Engineer: A tryptophan on a target helix marks this site on superoxide dismutase from Sphingomonadaceae.

The target sequence is: MKVFVQLDARDGASVEEFQTPDSIAEEKLVWKYWSEGTLRDINFQTDRIGVILIFEAGSVAEVRGLVDAFPFVRSGLLKVTGLQQLAPFVGLAALFDPAHFA

The starting minibinder, of 94 residues, is: HKKDKKDKKDKKDKKDKKKLIENLKTILKLMEYKYGILVQIFIELKEEADDDDDDDDDDDEDKERPLAQFLEFIQRFADQYIPALERLEALENQ

Backbone model:
Amino acid sequence: MKVFVQLDARDGASVEEFQTPDSIAEEKLVWKYWSEGTLRDINFQTDRIGVILIFEAGSVAEVRGLVDAFPFVRSGLLKVTGLQQLAPFVGLAALFDPAHFA
Amino acid sequence: HKKDKKDKKDKKDKKDKKKLIENLKTILKLMEYKYGILVQIFIELKEEADDDDDDDDDDDEDKERPLAQFLEFIQRFADQYIPALERLEALENQ
Repeated sequence: MKVFVQLDARDGASVEEFQTPDSIAEEKLVWKYWSEGTLRDINFQTDRIGVILIFEAGSVAEVRGLVDAFPFVRSGLLKVTGLQQLAPFVGLAALFDPAHFA
Repeated sequence: HKKDKKDKKDKKDKKDKKKLIENLKTILKLMEYKYGILVQIFIELKEEADDDDDDDDDDDEDKERPLAQFLEFIQRFADQYIPALERLEALENQ
């Protein structure tokens, strides 16, 4: 399933707070998820300090675990401000509960 | 000409433009820092692949595939950075 994640810097965070050795560890973890095919897209937001991630994973709970492993998420520098499963654009009918049709 | 550029609307638009420029500068500064980290990681990966300490005649496909994937990942980052930089330059030249 595809899962959307939004990470925003906490209020009052500065650029300098990201300029630590944890930034190297964070990028290595991003690369790990990317190379394993779990992280499918990552983009900077243009109106705030933060990123949008798209994961392909087995559950939203799995993705929360992957995101909570980021050093900046663990430290509170980045907050998880969005976390939700996405549907395929053309697969809307597959998202209806089959029980409604029974 | 000159009078049209000094109306009250121009003053407010200049404040909004300055705020947009500052936001873009902040984001670009983070992108530049992150790009430097990605380049450093790539150099480490390439040096490990070029190291002859373990000189096996194995097909290097499995070693070259991670490097090619990392280059593609760096390119996606550059694809985000370049338009943001161009947007900043356009705003500053107006």

Analyst: That is target W31, covered by the binder's second helix, while both binder helices meet target F44 on a strand. All structures and effects on binding are computed predictions, not measurements. Each round makes substitutions in the parent, the best binder so far.

Engineer: Round 1 makes L30K, F70H and R76K. L30 touches target V15 and F18, F70 meets target W31, and R76 rests on target W34 and pairs with target D41.

Analyst: It ranks lower, with no reliable placement on the target. Putting charge into L30's hydrophobic patch is a plausible cause, though nothing isolates it.

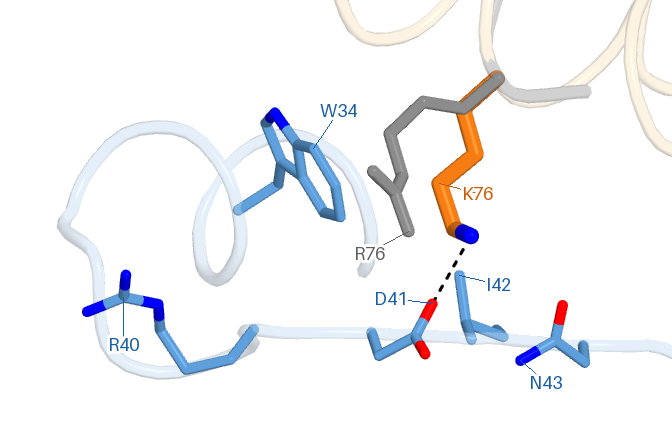
R76K is shown near target W34, D41 and I42, with the old side chain gray, the new orange and target residues blue. Only one of the repeated predictions is pictured each time, with dashes for its possible hydrogen bonds; a bond that most other predictions lack is treated as absent in the text.

Engineer: What about Y33F and F73M? Y33 lies against target Q19 and S23, and F73 against target V30, W31, W34 and I42.

Analyst: The ranking hardly moves, so the parent stays. F33 keeps both partners and M73 holds only the tryptophans, which apparently suffices.

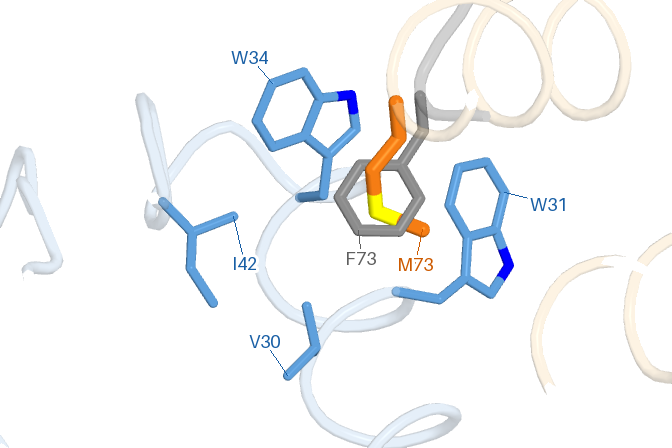
F73M is shown with target V30, W31, W34 and I42.

Engineer: Next come N23D and I37V, in the first helix. N23 has no lasting contact, while I37 touches target S23, I24 and E27.

Analyst: The calculation favors the pair, which is carried forward. V37 keeps those neighbors, D23 reaches target D47, and L38 gains target E27. The smaller valine may let the helix settle closer.

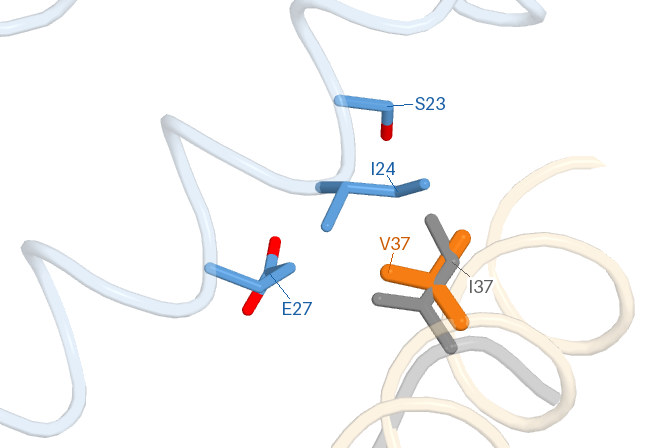
I37V appears beside target S23, I24 and E27.

Engineer: And K29R, E44W and F70V? K29 touches target V15 and pairs with target E16, E44 pairs with target K28, and F70 covers target W31.

Analyst: That ranks far lower, without a dependable binding geometry. Losing E44's salt bridge or F70's ring could be responsible.

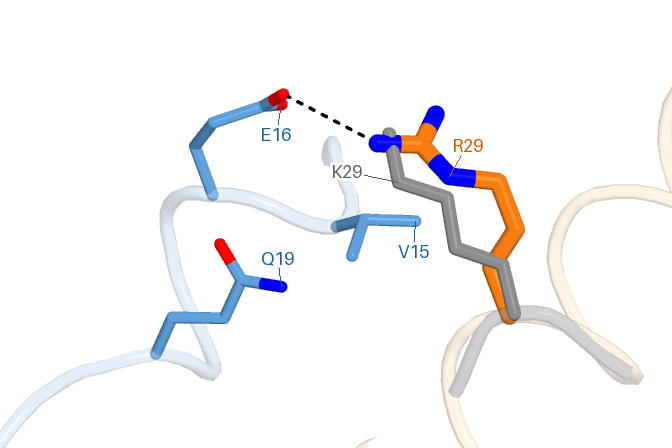
K29R is drawn with target V15, E16 and Q19.

Engineer: Round 5 combines K29D, M31R and Y33R. M31 sits on target F44, and the others have the partners already described.

Analyst: It is strongly disfavored, and its placement is uncertain. D29 may repel target E16, and arginine probably suits the hydrophobic contact at 31 poorly.

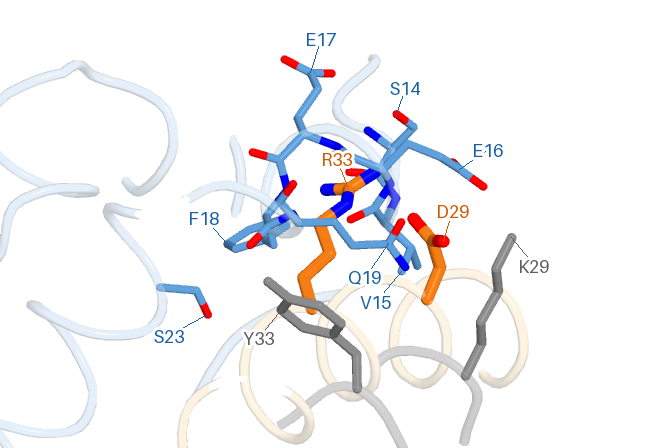
Y33R and K29D are overlaid on the parent's pose near target V15, E16, Q19 and S23.

Engineer: How do H1N and I27V fare? H1, in a loop, has no steady partner, while I27 touches target T46, R48 and I49.

Analyst: They rank higher and enter the parent. N1 stays unengaged, V27 trades target I49 for Q45, and R76 gains a hydrogen bond to target I42's backbone. Valine may fit this target loop better.

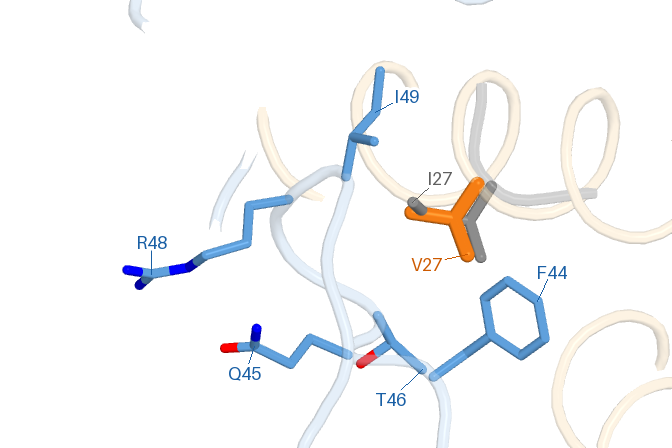
I27V is shown among target Q45, T46, R48 and I49.

Engineer: Now Y33F, beside target Q19 and S23, comes with F42Y, where the binder makes no stable contact.

Analyst: The result is level, and neither is kept. F33 adds target F18, while Y42 finds no partner. The hydroxyl at 33 seems dispensable.

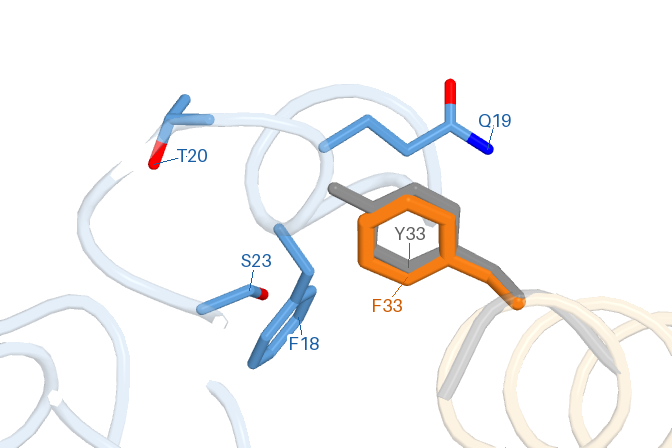
Y33F appears with target F18, Q19 and S23.

Engineer: Round 8 changes the second helix with P66D, Q69R and F77H. P66 and Q69 graze target W31, and F77 rests on target F44.

Analyst: This set is favored and becomes the parent. R69 lies against target S35 and hydrogen-bonds to its backbone, while D66 and H77 keep the old contacts. Arginine's reach may help, but its contribution is not separated.

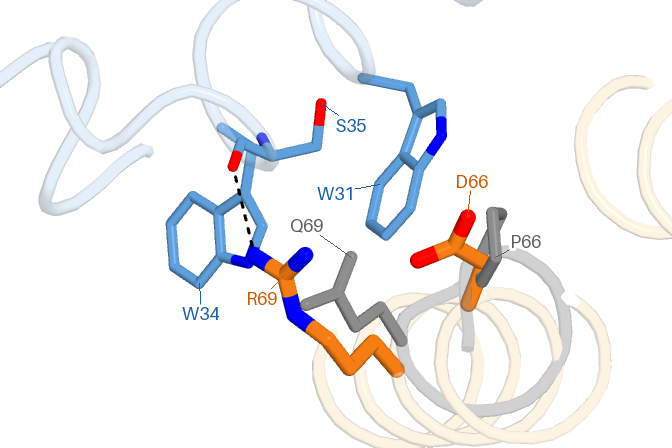
Q69R and P66D are drawn near target W31, W34 and S35.

Engineer: What of K34R, F70V and H77K? K34 bonds to target S23, pairs with target E27 and, like H77, touches target F44. F70 meets target W31.

Analyst: The calculation strongly disfavors them. R34 keeps its polar partners and V70 still meets the tryptophan, but neither R34 nor K77 holds target F44. Uncovering that ring may be costly.

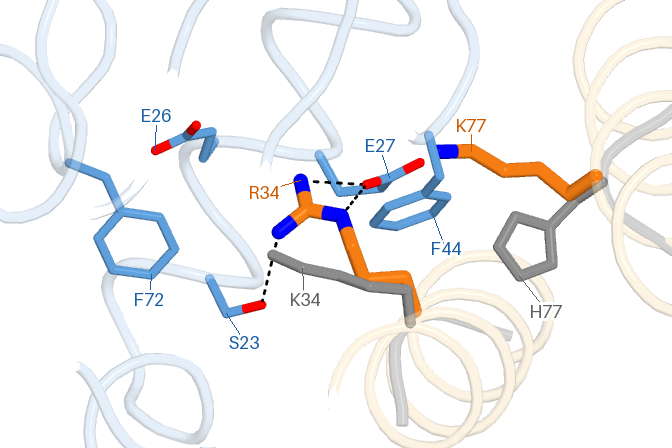
K34R and H77K are shown with target S23, E27 and F44.

Engineer: Then L24W, L38F and E44D? The old residues meet target T46, E27 and K28, respectively.

Analyst: They rank far lower. Both new rings keep their partners, but D44 loses the salt bridge, presumably being too short. H77 also leaves target F44, perhaps because the added bulk shifts the binder.

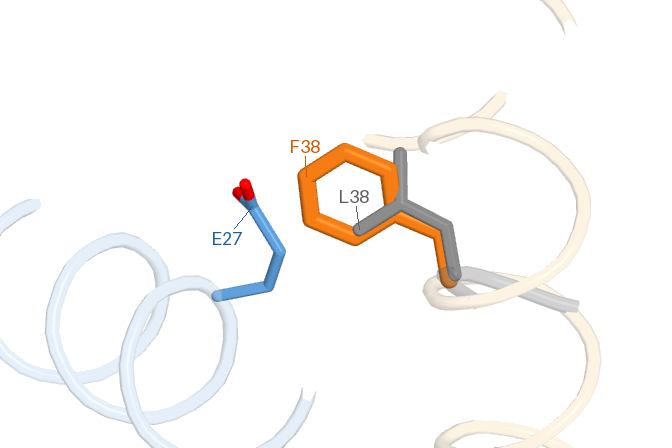
L38F is drawn beside target E27.

Engineer: Round 11 has V27A, Y33F and R69A. V27 touches target Q45, T46 and R48, Y33 meets target Q19 and S23, and R69 bonds to target S35.

Analyst: This variant is heavily disfavored. A27 only brushes target Q45, and A69 meets target W31 but loses the hydrogen bond. F33 adds target F18 and is tolerated elsewhere, so the alanines are the likelier cause.

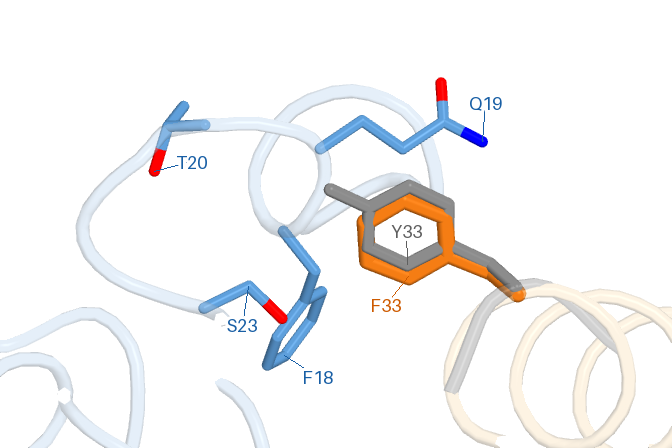
Y33F is pictured near target F18, Q19 and S23.

Engineer: And D23E, K34Y and L38G? D23 touches target D47, while K34 and L38 both engage target E27.

Analyst: They fall far below the parent. E23 keeps its partner and Y34 touches target S23 and F44, but neither Y34 nor G38 holds target E27. Glycine may also loosen the helix.

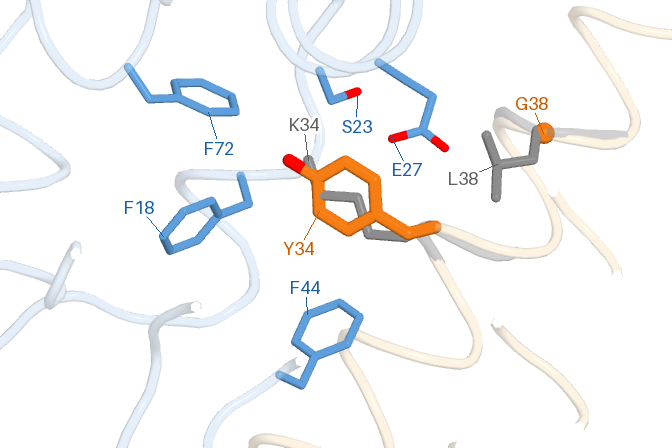
K34Y and L38G appear with target S23, E27 and F44.

Engineer: Next are K3N, P83A and R87Y. Only R87 has a steady contact, a hydrogen bond to target T46.

Analyst: The trio ranks higher and is carried forward. Y87 lies against target T46 and V27 gains target F44, though Q80 loses target N43 and F44. Removing proline may steady the second helix, but none of the three is isolated.

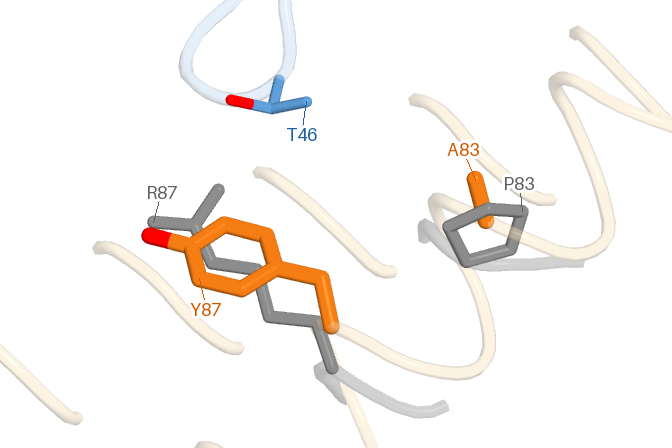
R87Y and P83A are shown with target T46.

Engineer: What about T26A with Y33F? T26 now touches target I49, and Y33 still meets target Q19 and S23.

Analyst: The calculation has no clear preference, so the parent stands. Both keep their contacts, suggesting neither hydroxyl is needed.

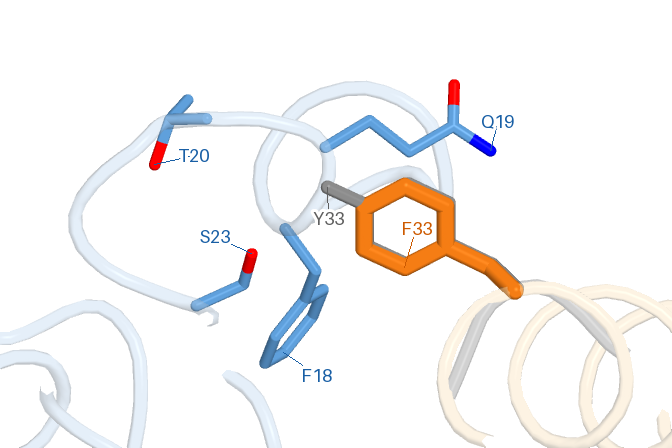
Y33F is drawn alongside target F18, Q19 and S23.

Engineer: Round 15 pairs F73M with Q80Y. F73 sits among target V30, W31 and W34, and Q80 bonds to target I42's backbone.

Analyst: It ranks lower. M73 retains only target W31, and Y80 merely skims target N43. Since F73M is tolerated in round 2, the lost hydrogen bond is suspect, although methionine also covers less here.

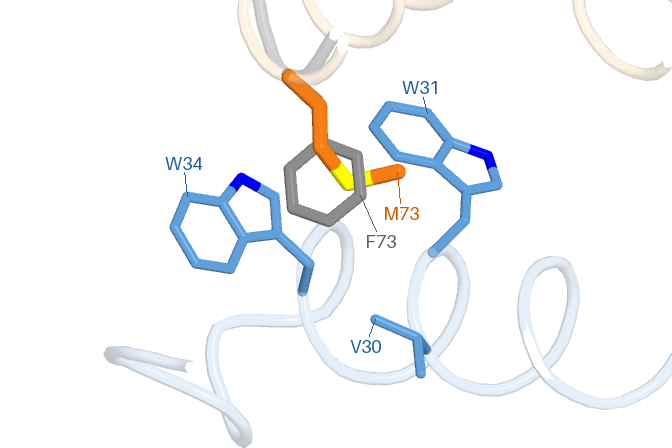
F73M appears among target V30, W31 and W34.

Engineer: How about L24A, Y33F and K34L? L24 touches target T46, Y33 has its usual partners, and K34 meets target F44 and pairs with target E27.

Analyst: They rank about even and are not kept. A24 scarcely reaches its partner, F33 keeps both of its own, and L34 touches target E27 and F44 without a salt bridge. Packing may matter more than charge at 34.

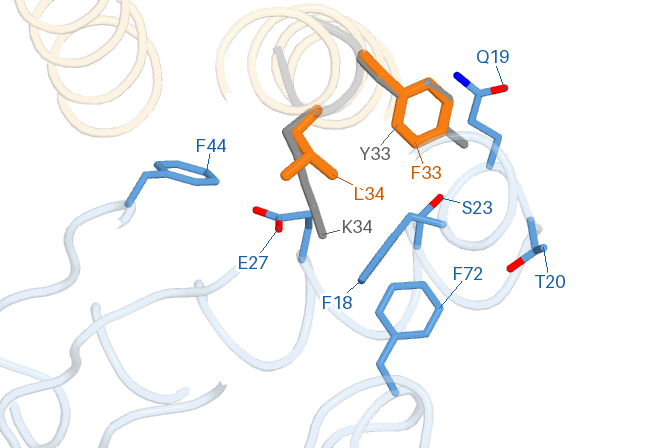
Y33F and K34L are shown near target Q19, S23, E27 and F44.

Engineer: And V39I with F42Y? Neither old residue has a steady target partner.

Analyst: The ranking is essentially unchanged, and the parent remains. Neither new residue engages. R69 loses target S35 at no apparent cost, which the contacts do not explain.

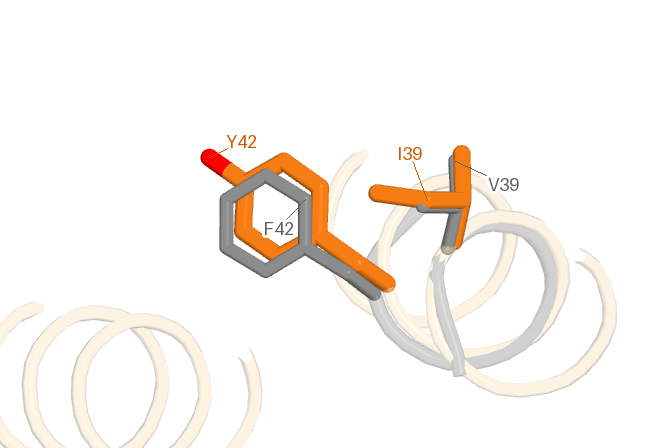
V39I and F42Y are shown with no target residue close enough to draw.

Engineer: Which design is best overall?

Analyst: The one from round 13, which ranks far higher than the start and has a confidently predicted interface. It carries H1N, K3N, N23D, I27V, I37V, P66D, Q69R, F77H, P83A and R87Y.

Its sequence is: NKNDKKDKKDKKDKKDKKKLIEDLKTVLKLMEYKYGVLVQIFIELKEEADDDDDDDDDDDEDKERDLARFLEFIQRHADQYIAALEYLEALENQ

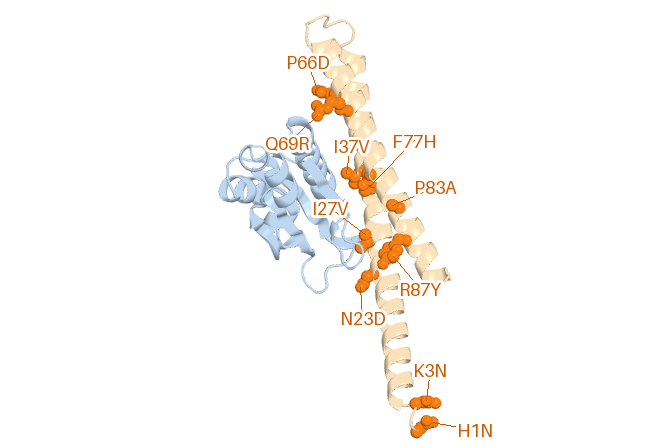
The final complex shows the target in pale blue and the binder in pale orange, with side chains that differ from the start as orange spheres.

Engineer: So what does this target want from a binder?

Analyst: The predictions favor covering its hydrophobic residues: binder L30 on target V15 and F18, binder F70 and F73 on target W31, and binder M31, a ring at 77 and lysine or leucine at 34 around target F44. Valine suits binder positions 27 and 37, leucine suits 38, and either tyrosine or phenylalanine serves at 33.

Around that core, they favor polar side chains with enough reach: binder E44 for target K28, R76 for target D41, and Q80 for target I42's backbone. Binder R69, A83 and Y87 belong to favored sets, though R69's hydrogen bond appears optional.

The disfavored designs put positive charge at binder positions 30, 31, 33 or 77, cut 27 to alanine or 38 to glycine, or replace K29, E44, F70 or Q80. Those substitutions all come in groups, so each warning is an inference.